# Nanobody mutations against a Rap1a immunity protein

The target is a Rap1a immunity protein domain-containing protein from an unclassified Pseudomonas, possibly just one domain of it.

Target sequence: MKAWTIGTGLLIFAVSGNALAMDGNGLLKACQGAVRFSDTRVMDDEFSSGYCFGVLQTVGEMMVVINPILKPEKQVCAPKGMTNEQAARITVKYLKENPSKLHQDGSSLVVFALLDSYPCMPNH

Starting nanobody, numbered sequentially along the chain: QVQLQESGGGLVQAGGSLRLSCAASGQTSGLYVMGWFRQAPGKEREFVALIFLSSGITYYADSVQGRFTISRDNAETTVYLQMNSLKPEDTAVYYCAAVPANSSADDELFKYWGQGTQVTVSS

Co-folded model of the target and the binder:
Amino acid sequence: MKAWTIGTGLLIFAVSGNALAMDGNGLLKACQGAVRFSDTRVMDDEFSSGYCFGVLQTVGEMMVVINPILKPEKQVCAPKGMTNEQAARITVKYLKENPSKLHQDGSSLVVFALLDSYPCMPNH
Amino acid sequence: QVQLQESGGGLVQAGGSLRLSCAASGQTSGLYVMGWFRQAPGKEREFVALIFLSSGITYYADSVQGRFTISRDNAETTVYLQMNSLKPEDTAVYYCAAVPANSSADDELFKYWGQGTQVTVSS
């Protein structure tokens, strides 16, 4: 039995109109809220934290299908059991370190952040 | 349990267009992803495009991005690959493939495959 359910989360984001169009600037703000919640257990921006975790969950579920078909140098080798909280920290770090990319699509930037931290081919 | 049948292959001149169809039959309500792969003679089979059937989100190989478009009908029983600006290097047998929902970690993800349709792009 898989622990994940895919279709419901994407429907919610599609109805909101802005969820899938958020760029790195919006993603950074949302995921900073999620990291603040993880650190303090105080939910001070419920929409931003929920959006961040929703994007991370959706990208993670899609990567199960996409990752095996990528070229080896683009494959992500994340540790088994990596949580969305850990992914949020990795994403925030990547976005802060790459301000020149913040105009790009947020979902793509999550993949790039994970690739930066967990490449399957670190010495290509 | 699921059968996939490709159609629409053929011979076309470089710069031309072609549309492939993949009809799914059987227990198609359990499908999560459908996609296209291709294999040229003497080469490994390579990914072309896929679509997540519930969300409609698509993903493309770099080599076809901007030239190929994957789509589906509203009933999710037929998937199309619109191929524009075709090049001789697009010549290959094109295979439709599908991923069932609720696959276990032990299963091969693309479990169902069609028999293939030949696309030949002349220079």

All structures and binding outcomes here are computed predictions, and none has been measured.

## Step 1: S55L + A101R

The binder's Ser55 (CDR2) and Ala101 (CDR3) make no steady target contact. How do these larger side chains compare with the parent, meaning the best design so far?

Result: The pair is predicted to be beneficial and is kept. The pose shifts, Leu55 meets target Leu20, and binder Leu109 adds target Val65. Arg101 has no steady partner, so extra hydrophobic packing is the likelier explanation.

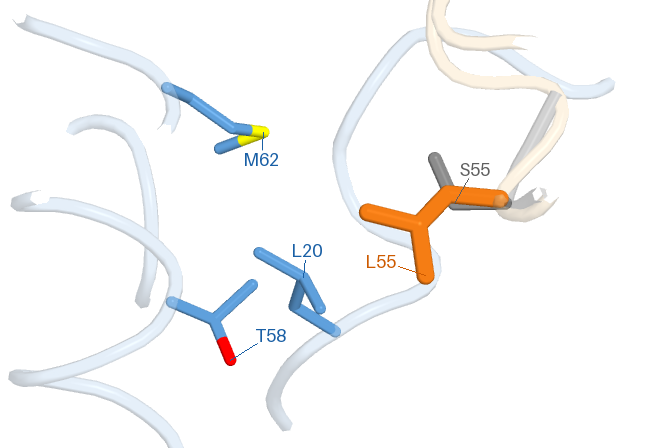
S55L (old binder overlaid) with target Leu20, Thr58 and Met62; old side chains are gray, new ones orange and target residues blue. The close-ups each come from a single predicted structure, whose polar contacts are dashed; the text follows the consensus of the predictions, so the two can differ.

## Step 2: V33A + L109P

Val33 (CDR1) packs against target Val65, and Leu109 (CDR3) against target Val64 and Val65. What happens when both shrink?

Result: The change is predicted to be beneficial, giving a new parent. Ala33 only grazes target Val65, while Pro109 contacts Val65 and Pro68. Binder Leu50 and Val99 now reach target Val65, and framework Phe37 reaches target Ile69. Less bulk may let the surfaces settle closer.

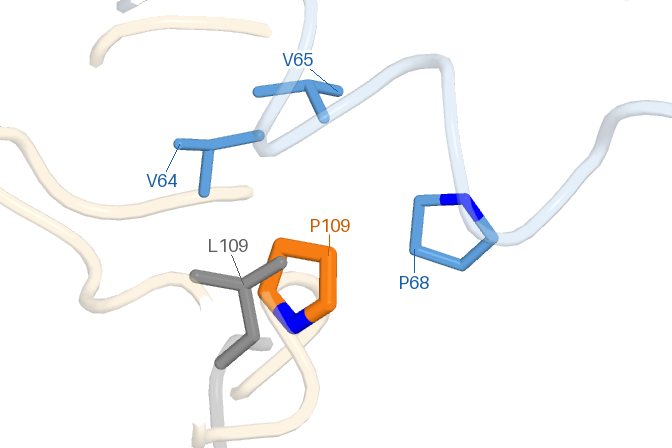
L109P with target Val64, Val65 and Pro68.

## Step 3: F52W + T58D

In CDR2, Phe52 lies against target Met62, Val65 and Ile66, while binder Thr58 has no steady contact. How do a bigger ring and an acid fare?

Result: They are predicted to be strongly deleterious. No reliable pose emerges. Tryptophan may be too large for phenylalanine's place, though Asp58 could also contribute.

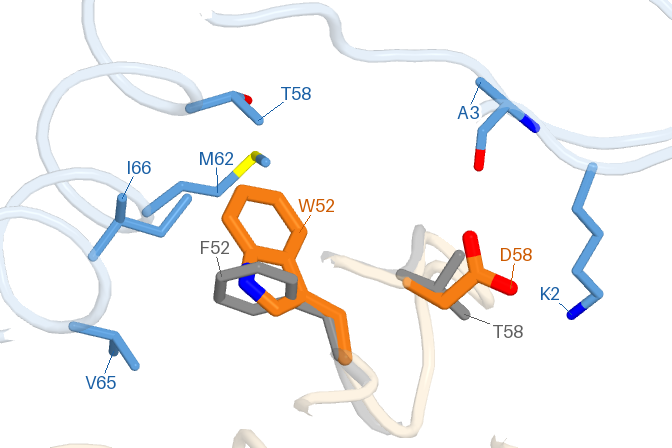
F52W + T58D, overlaid on the parent's pose, with target Met62, Val65 and Ile66.

## Step 4: L50F + Y59F

In CDR2, Leu50 touches target Val65, and Tyr59 touches target Ile69 and Leu70. Does phenylalanine suit these positions?

Result: The combination is predicted to be strongly deleterious. Phe50 keeps target Val65 and Phe59 moves to Ile66, while binder Pro109 loses Val65. Crowding by Phe50 is one possibility, but neither mutation is tested alone.

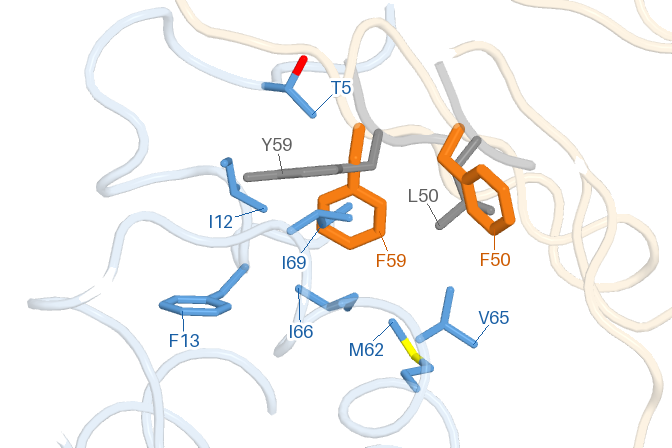
L50F + Y59F with target Met62, Val65, Ile66 and Ile69.

## Step 5: S104I + P109L

In CDR3, Ser104 brushes target Val64, and Pro109 contacts target Val65 and Pro68. What do two branched hydrophobic residues do here?

Result: Their effect is predicted to be deleterious. Both pack against target Val64, and Leu109 keeps Pro68, but the pose shifts and binder Asp106 loses its salt bridge to target Lys80. Proline's rigidity may help shape the loop.

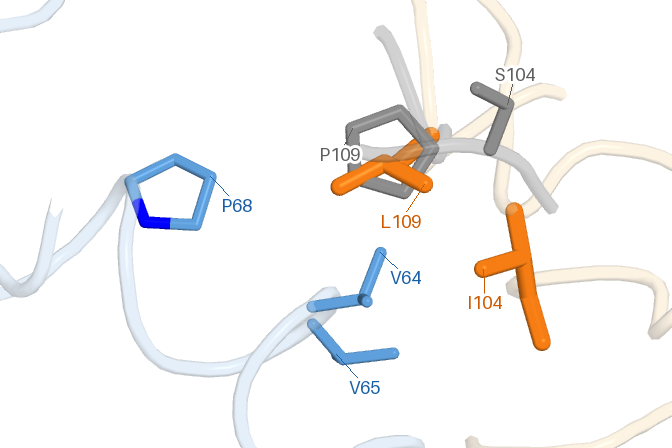
S104I + P109L with target Val64, Val65 and Pro68.

## Step 6: A33M + G56L

Ala33 grazes target Val65, and Gly56 (CDR2) has no steady contact. What follows from enlarging both?

Result: This is predicted to be strongly deleterious. Met33 packs against target Val65 and Leu56 skims Met22, but in a different pose. Added bulk or lost glycine flexibility may disfavor the parent's arrangement.

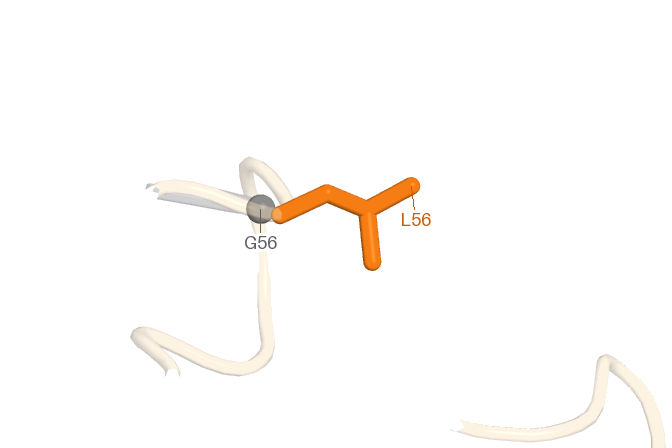
G56L, with the old binder overlaid on the new pose.

## Step 7: F52D + G56T

Phe52 covers target Met62, Val65 and Ile66, whereas Gly56 lacks a steady partner. How do polar replacements compare?

Result: The pair is predicted to be strongly deleterious, and no dependable pose is found. Burying aspartate against nonpolar side chains is probably costly, though losing Gly56 may also matter.

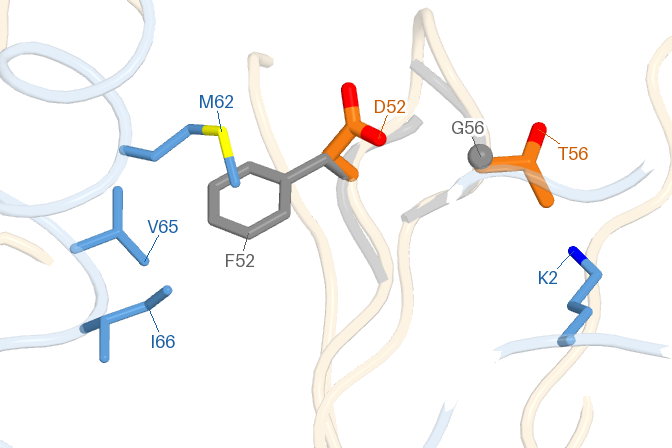
F52D + G56T, overlaid on the parent's pose, with target Met62, Val65 and Ile66.

## Step 8: F52V + S103Y

Phe52 contacts target Met62, Val65 and Ile66, and Ser103 (CDR3) lightly touches target Val64. What if the aromatic bulk moves between loops?

Result: The exchange is predicted to be strongly deleterious. Tyr103 packs against target Val64, but Val52 retains only Met62, and neighboring CDR2 contacts rearrange. Valine seems too small to span the patch.

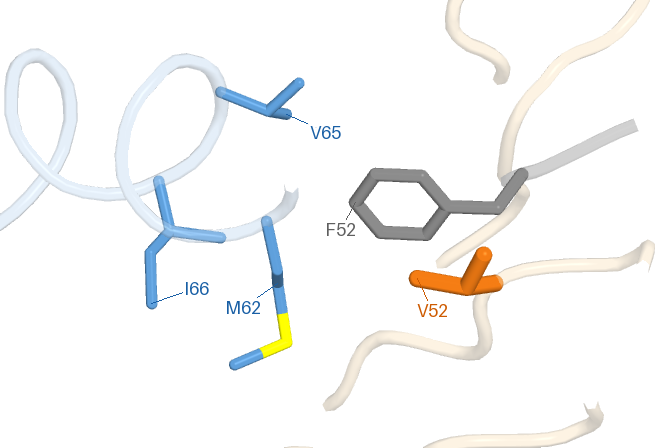
F52V with target Met62, Val65 and Ile66.

## Step 9: F52W + D106S

Phe52 rests on target Met62, Val65 and Ile66, while Asp106 (CDR3) pairs with target Lys80. What comes of enlarging the ring and removing the charge?

Result: The variant is predicted to be strongly deleterious. Ser106 has no steady contact, and Trp52 shifts to target Thr58, Glu61 and Met62. Leaving Val65 and Ile66 suggests that the larger ring fits poorly.

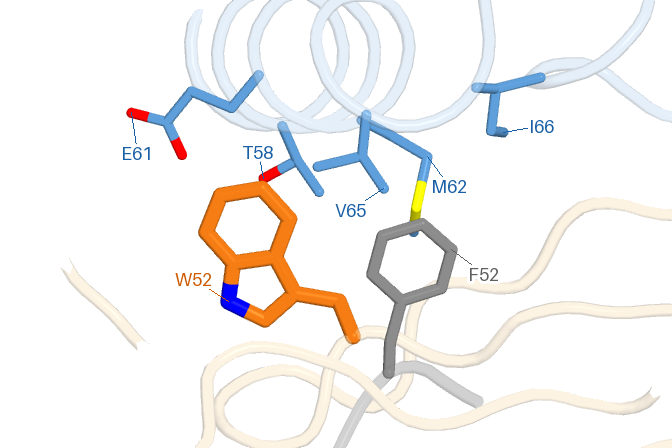
F52W with target Thr58, Glu61, Met62, Val65 and Ile66.

## Step 10: Y59V + D106Y

Tyr59 contacts target Ile69 and Leu70, and Asp106 bridges to target Lys80. How do valine and tyrosine serve instead?

Result: The change is predicted to be neutral, so the parent stays. In a shifted pose, Val59 meets target Ile66 and Tyr106 lies against Lys80. The salt bridge appears replaceable, so its loss probably does not explain step 9.

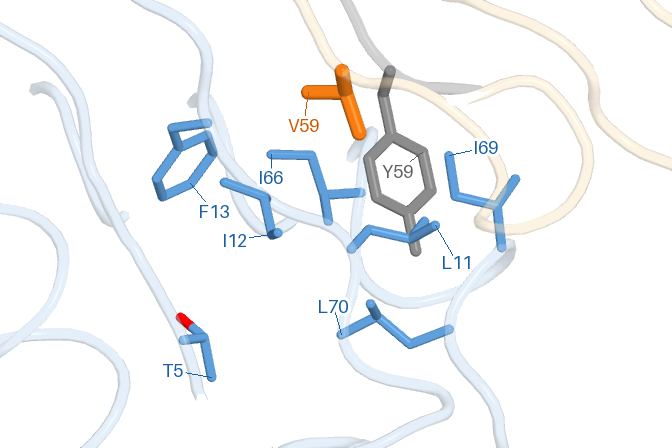
Y59V with target Ile66, Ile69 and Leu70.

## Step 11: S104L + D106E

Ser104 brushes target Val64, and Asp106 pairs with target Lys80. What does lengthening both do?

Result: The net effect is predicted to be neutral. Leu104 packs against target Glu61 and Val64, and binder Arg101 forms a salt bridge with Glu61. However, Glu106 gives up target Lys80 and binder Pro109 loses target Val65, so gains and losses may cancel.

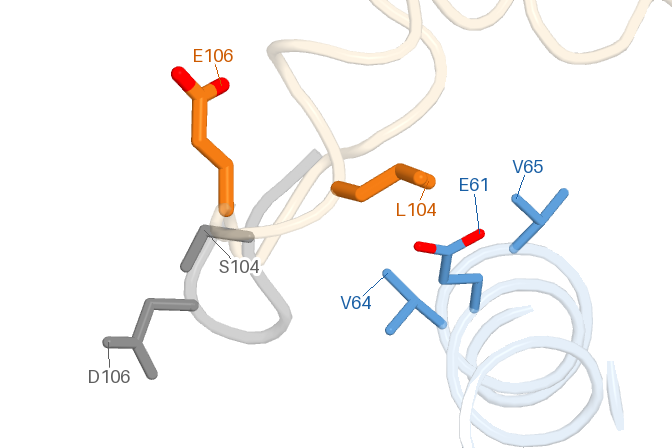
S104L + D106E (old binder overlaid) with target Glu61, Val64 and Val65.

## Step 12: S104L + F110W

Ser104 grazes target Val64, and Phe110 (CDR3) packs against target Val65. How do leucine and tryptophan perform together?

Result: This pairing is predicted to be beneficial and becomes the parent. Binder Leu104 and Arg101 engage the target as in step 11, although Asp106 loses its salt bridge. Trp110 packs against target Val65 and hydrogen-bonds to its backbone. The indole NH, which phenylalanine lacks, plausibly makes the difference, though F110W is not isolated.

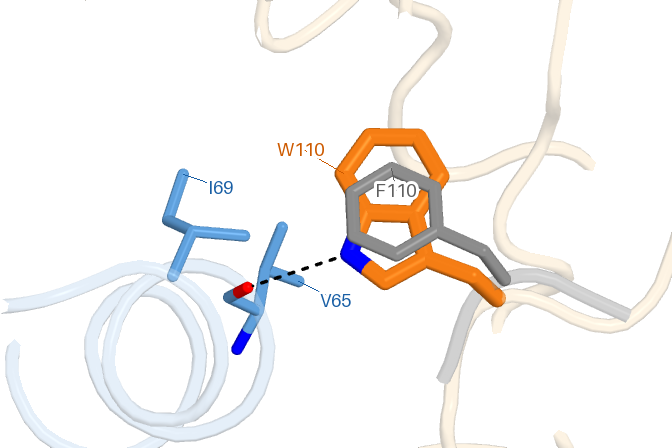
F110W with target Val65 and Ile69.

## Step 13: Y59D + V99M

Tyr59 now contacts target Ile66, Ile69 and Leu70, and Val99 (CDR3) touches target Val65. How do an acid and a longer side chain fit?

Result: They are predicted to be strongly deleterious. The model finds no convincing pose. Aspartate probably mismatches this nonpolar patch, and methionine may crowd target Val65.

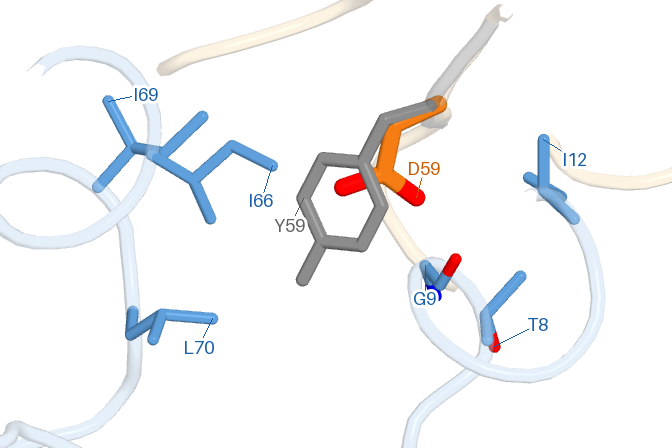
Y59D, overlaid on the parent's pose, with target Ile66, Ile69 and Leu70.

## Step 14: N102S + A105K

Neither Asn102 nor Ala105 in CDR3 steadily touches the target. What do serine and lysine change?

Result: The pair is predicted to be neutral and is not kept. Neither new residue finds a steady contact, suggesting that both face solvent.

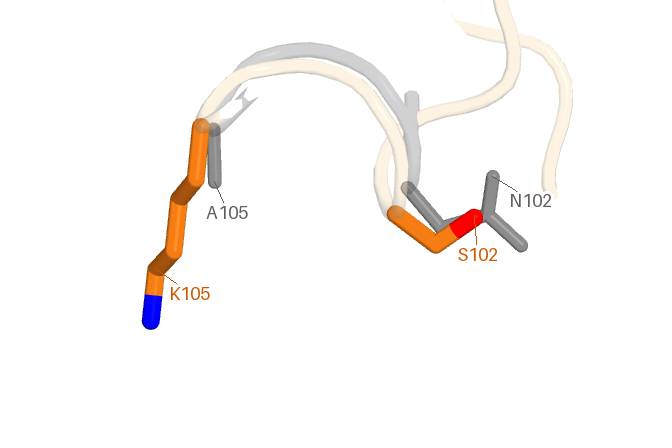
Close-up of N102S + A105K.

## Step 15: L50V + W110H

Leu50 now only skims target Val65, Ile66 and Ile69, while Trp110 packs against and hydrogen-bonds to Val65. What is the effect of smaller side chains?

Result: It is predicted to be strongly deleterious. Both positions lose steady contact, and binder Leu55, Leu104 and Pro109 each lose a partner. Histidine can donate a hydrogen bond but probably lacks the reach.

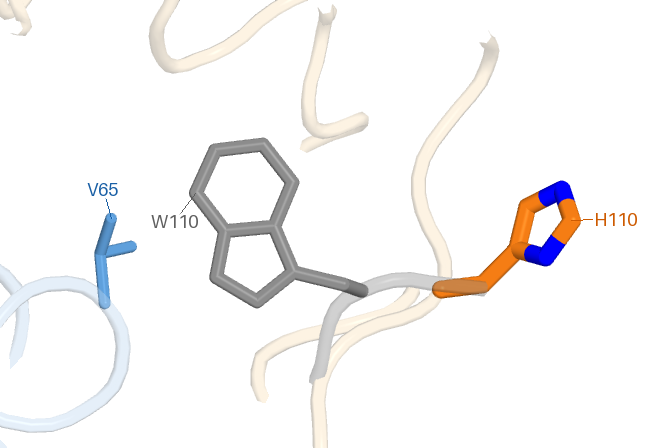
W110H with target Val65.

## Step 16: R101A + L104S

Arg101 bridges to target Glu61, and Leu104 packs against target Glu61 and Val64. What happens when both revert to their starting residues?

Result: Reversion is predicted to be deleterious. The Glu61 contacts vanish and binder Trp110 loses its hydrogen bond, although binder Asp106 regains target Lys80. The two residues may jointly hold CDR3 in place.

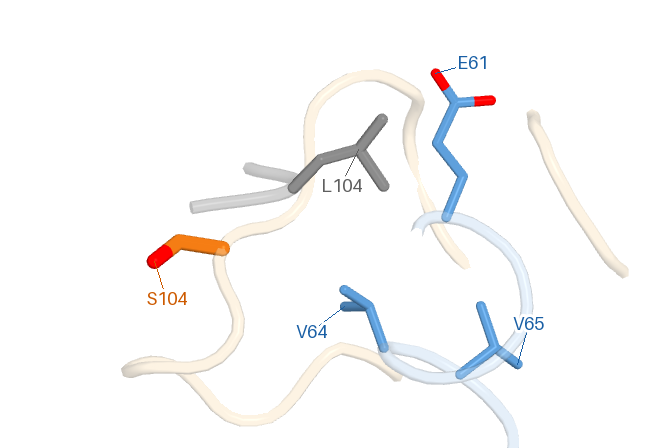
L104S with target Glu61, Val64 and Val65.

## Step 17: Y32F + L104R

Tyr32 (CDR1) contacts target Glu61 and Val65, and Leu104 contacts target Glu61 and Val64. How do dropping a hydroxyl and adding a positive charge play out?

Result: Together they are predicted to be deleterious. Phe32 adds target Met62, but Arg104 only grazes Val64, and the binder's Arg101 salt bridge and Trp110 hydrogen bond disappear. As in step 16, leucine's packing may be what supports them.

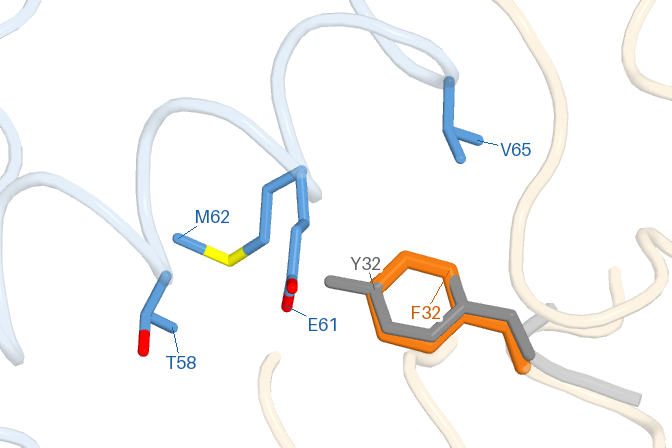
Y32F with target Glu61, Met62 and Val65.

## Step 18: Y32L + Y59N

Tyr32 lies against target Glu61 and Val65, and Tyr59 against target Ile66, Ile69 and Leu70. What results from replacing both rings?

Result: The double mutation is predicted to be strongly deleterious. Leu32 merely brushes target Glu61, Asn59 brushes Ile69, and binder Leu55 loses target Met62. Reduced hydrophobic coverage is the likely cause.

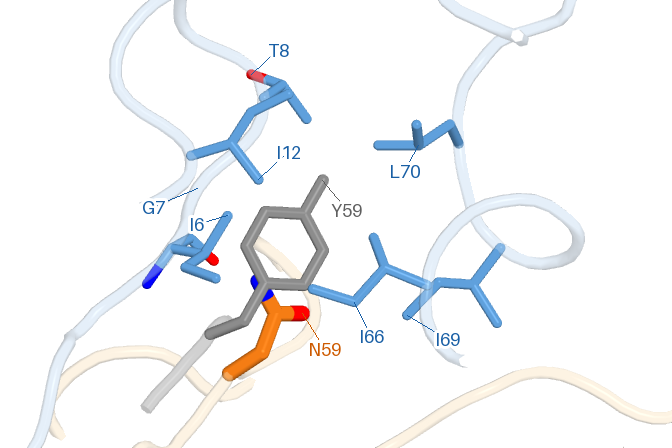
Y59N with target Ile66, Ile69 and Leu70.

## What this target wants from a binder

The best design comes from step 12 and carries V33A + S55L + A101R + S104L + L109P + F110W. It is predicted to be far better than the start, with a moderately confident interface.

Final sequence: QVQLQESGGGLVQAGGSLRLSCAASGQTSGLYAMGWFRQAPGKEREFVALIFLSLGITYYADSVQGRFTISRDNAETTVYLQMNSLKPEDTAVYYCAAVPRNSLADDEPWKYWGQGTQVTVSS

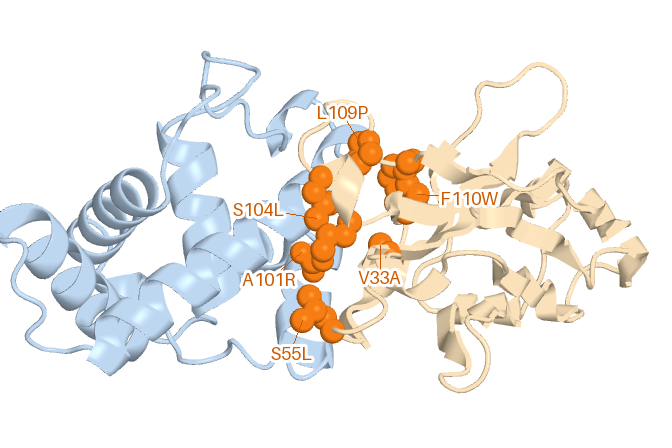
The final complex, with the target pale blue, the binder pale orange and mutated side chains as orange spheres.

The predictions favor hydrophobic coverage of the target's helical Met62, Val64, Val65, Ile66, Pro68 and Ile69. Phenylalanine suits binder position 52, since every variant replacing it is predicted to be strongly deleterious. Position 59 seems to need nonpolar surface, from tyrosine or perhaps valine. Binder Tyr32, Leu55, Ile57, Val99 and framework Phe37 and Phe47 extend the packing.

In CDR3, the predictions favor compact Pro109, Trp110 hydrogen-bonding to the target's Val65 backbone, and Leu104 packing near the salt bridge from Arg101 to target Glu61. The bridge to target Lys80 appears dispensable, and binder positions 102 and 105 look tolerant.

The predictions argue against acidic or small polar residues at binder positions 52 and 59, extra bulk at 33, 50 or 56, and smaller side chains at 32 or 110. Because every mutation comes with a partner, these individual preferences remain inferences.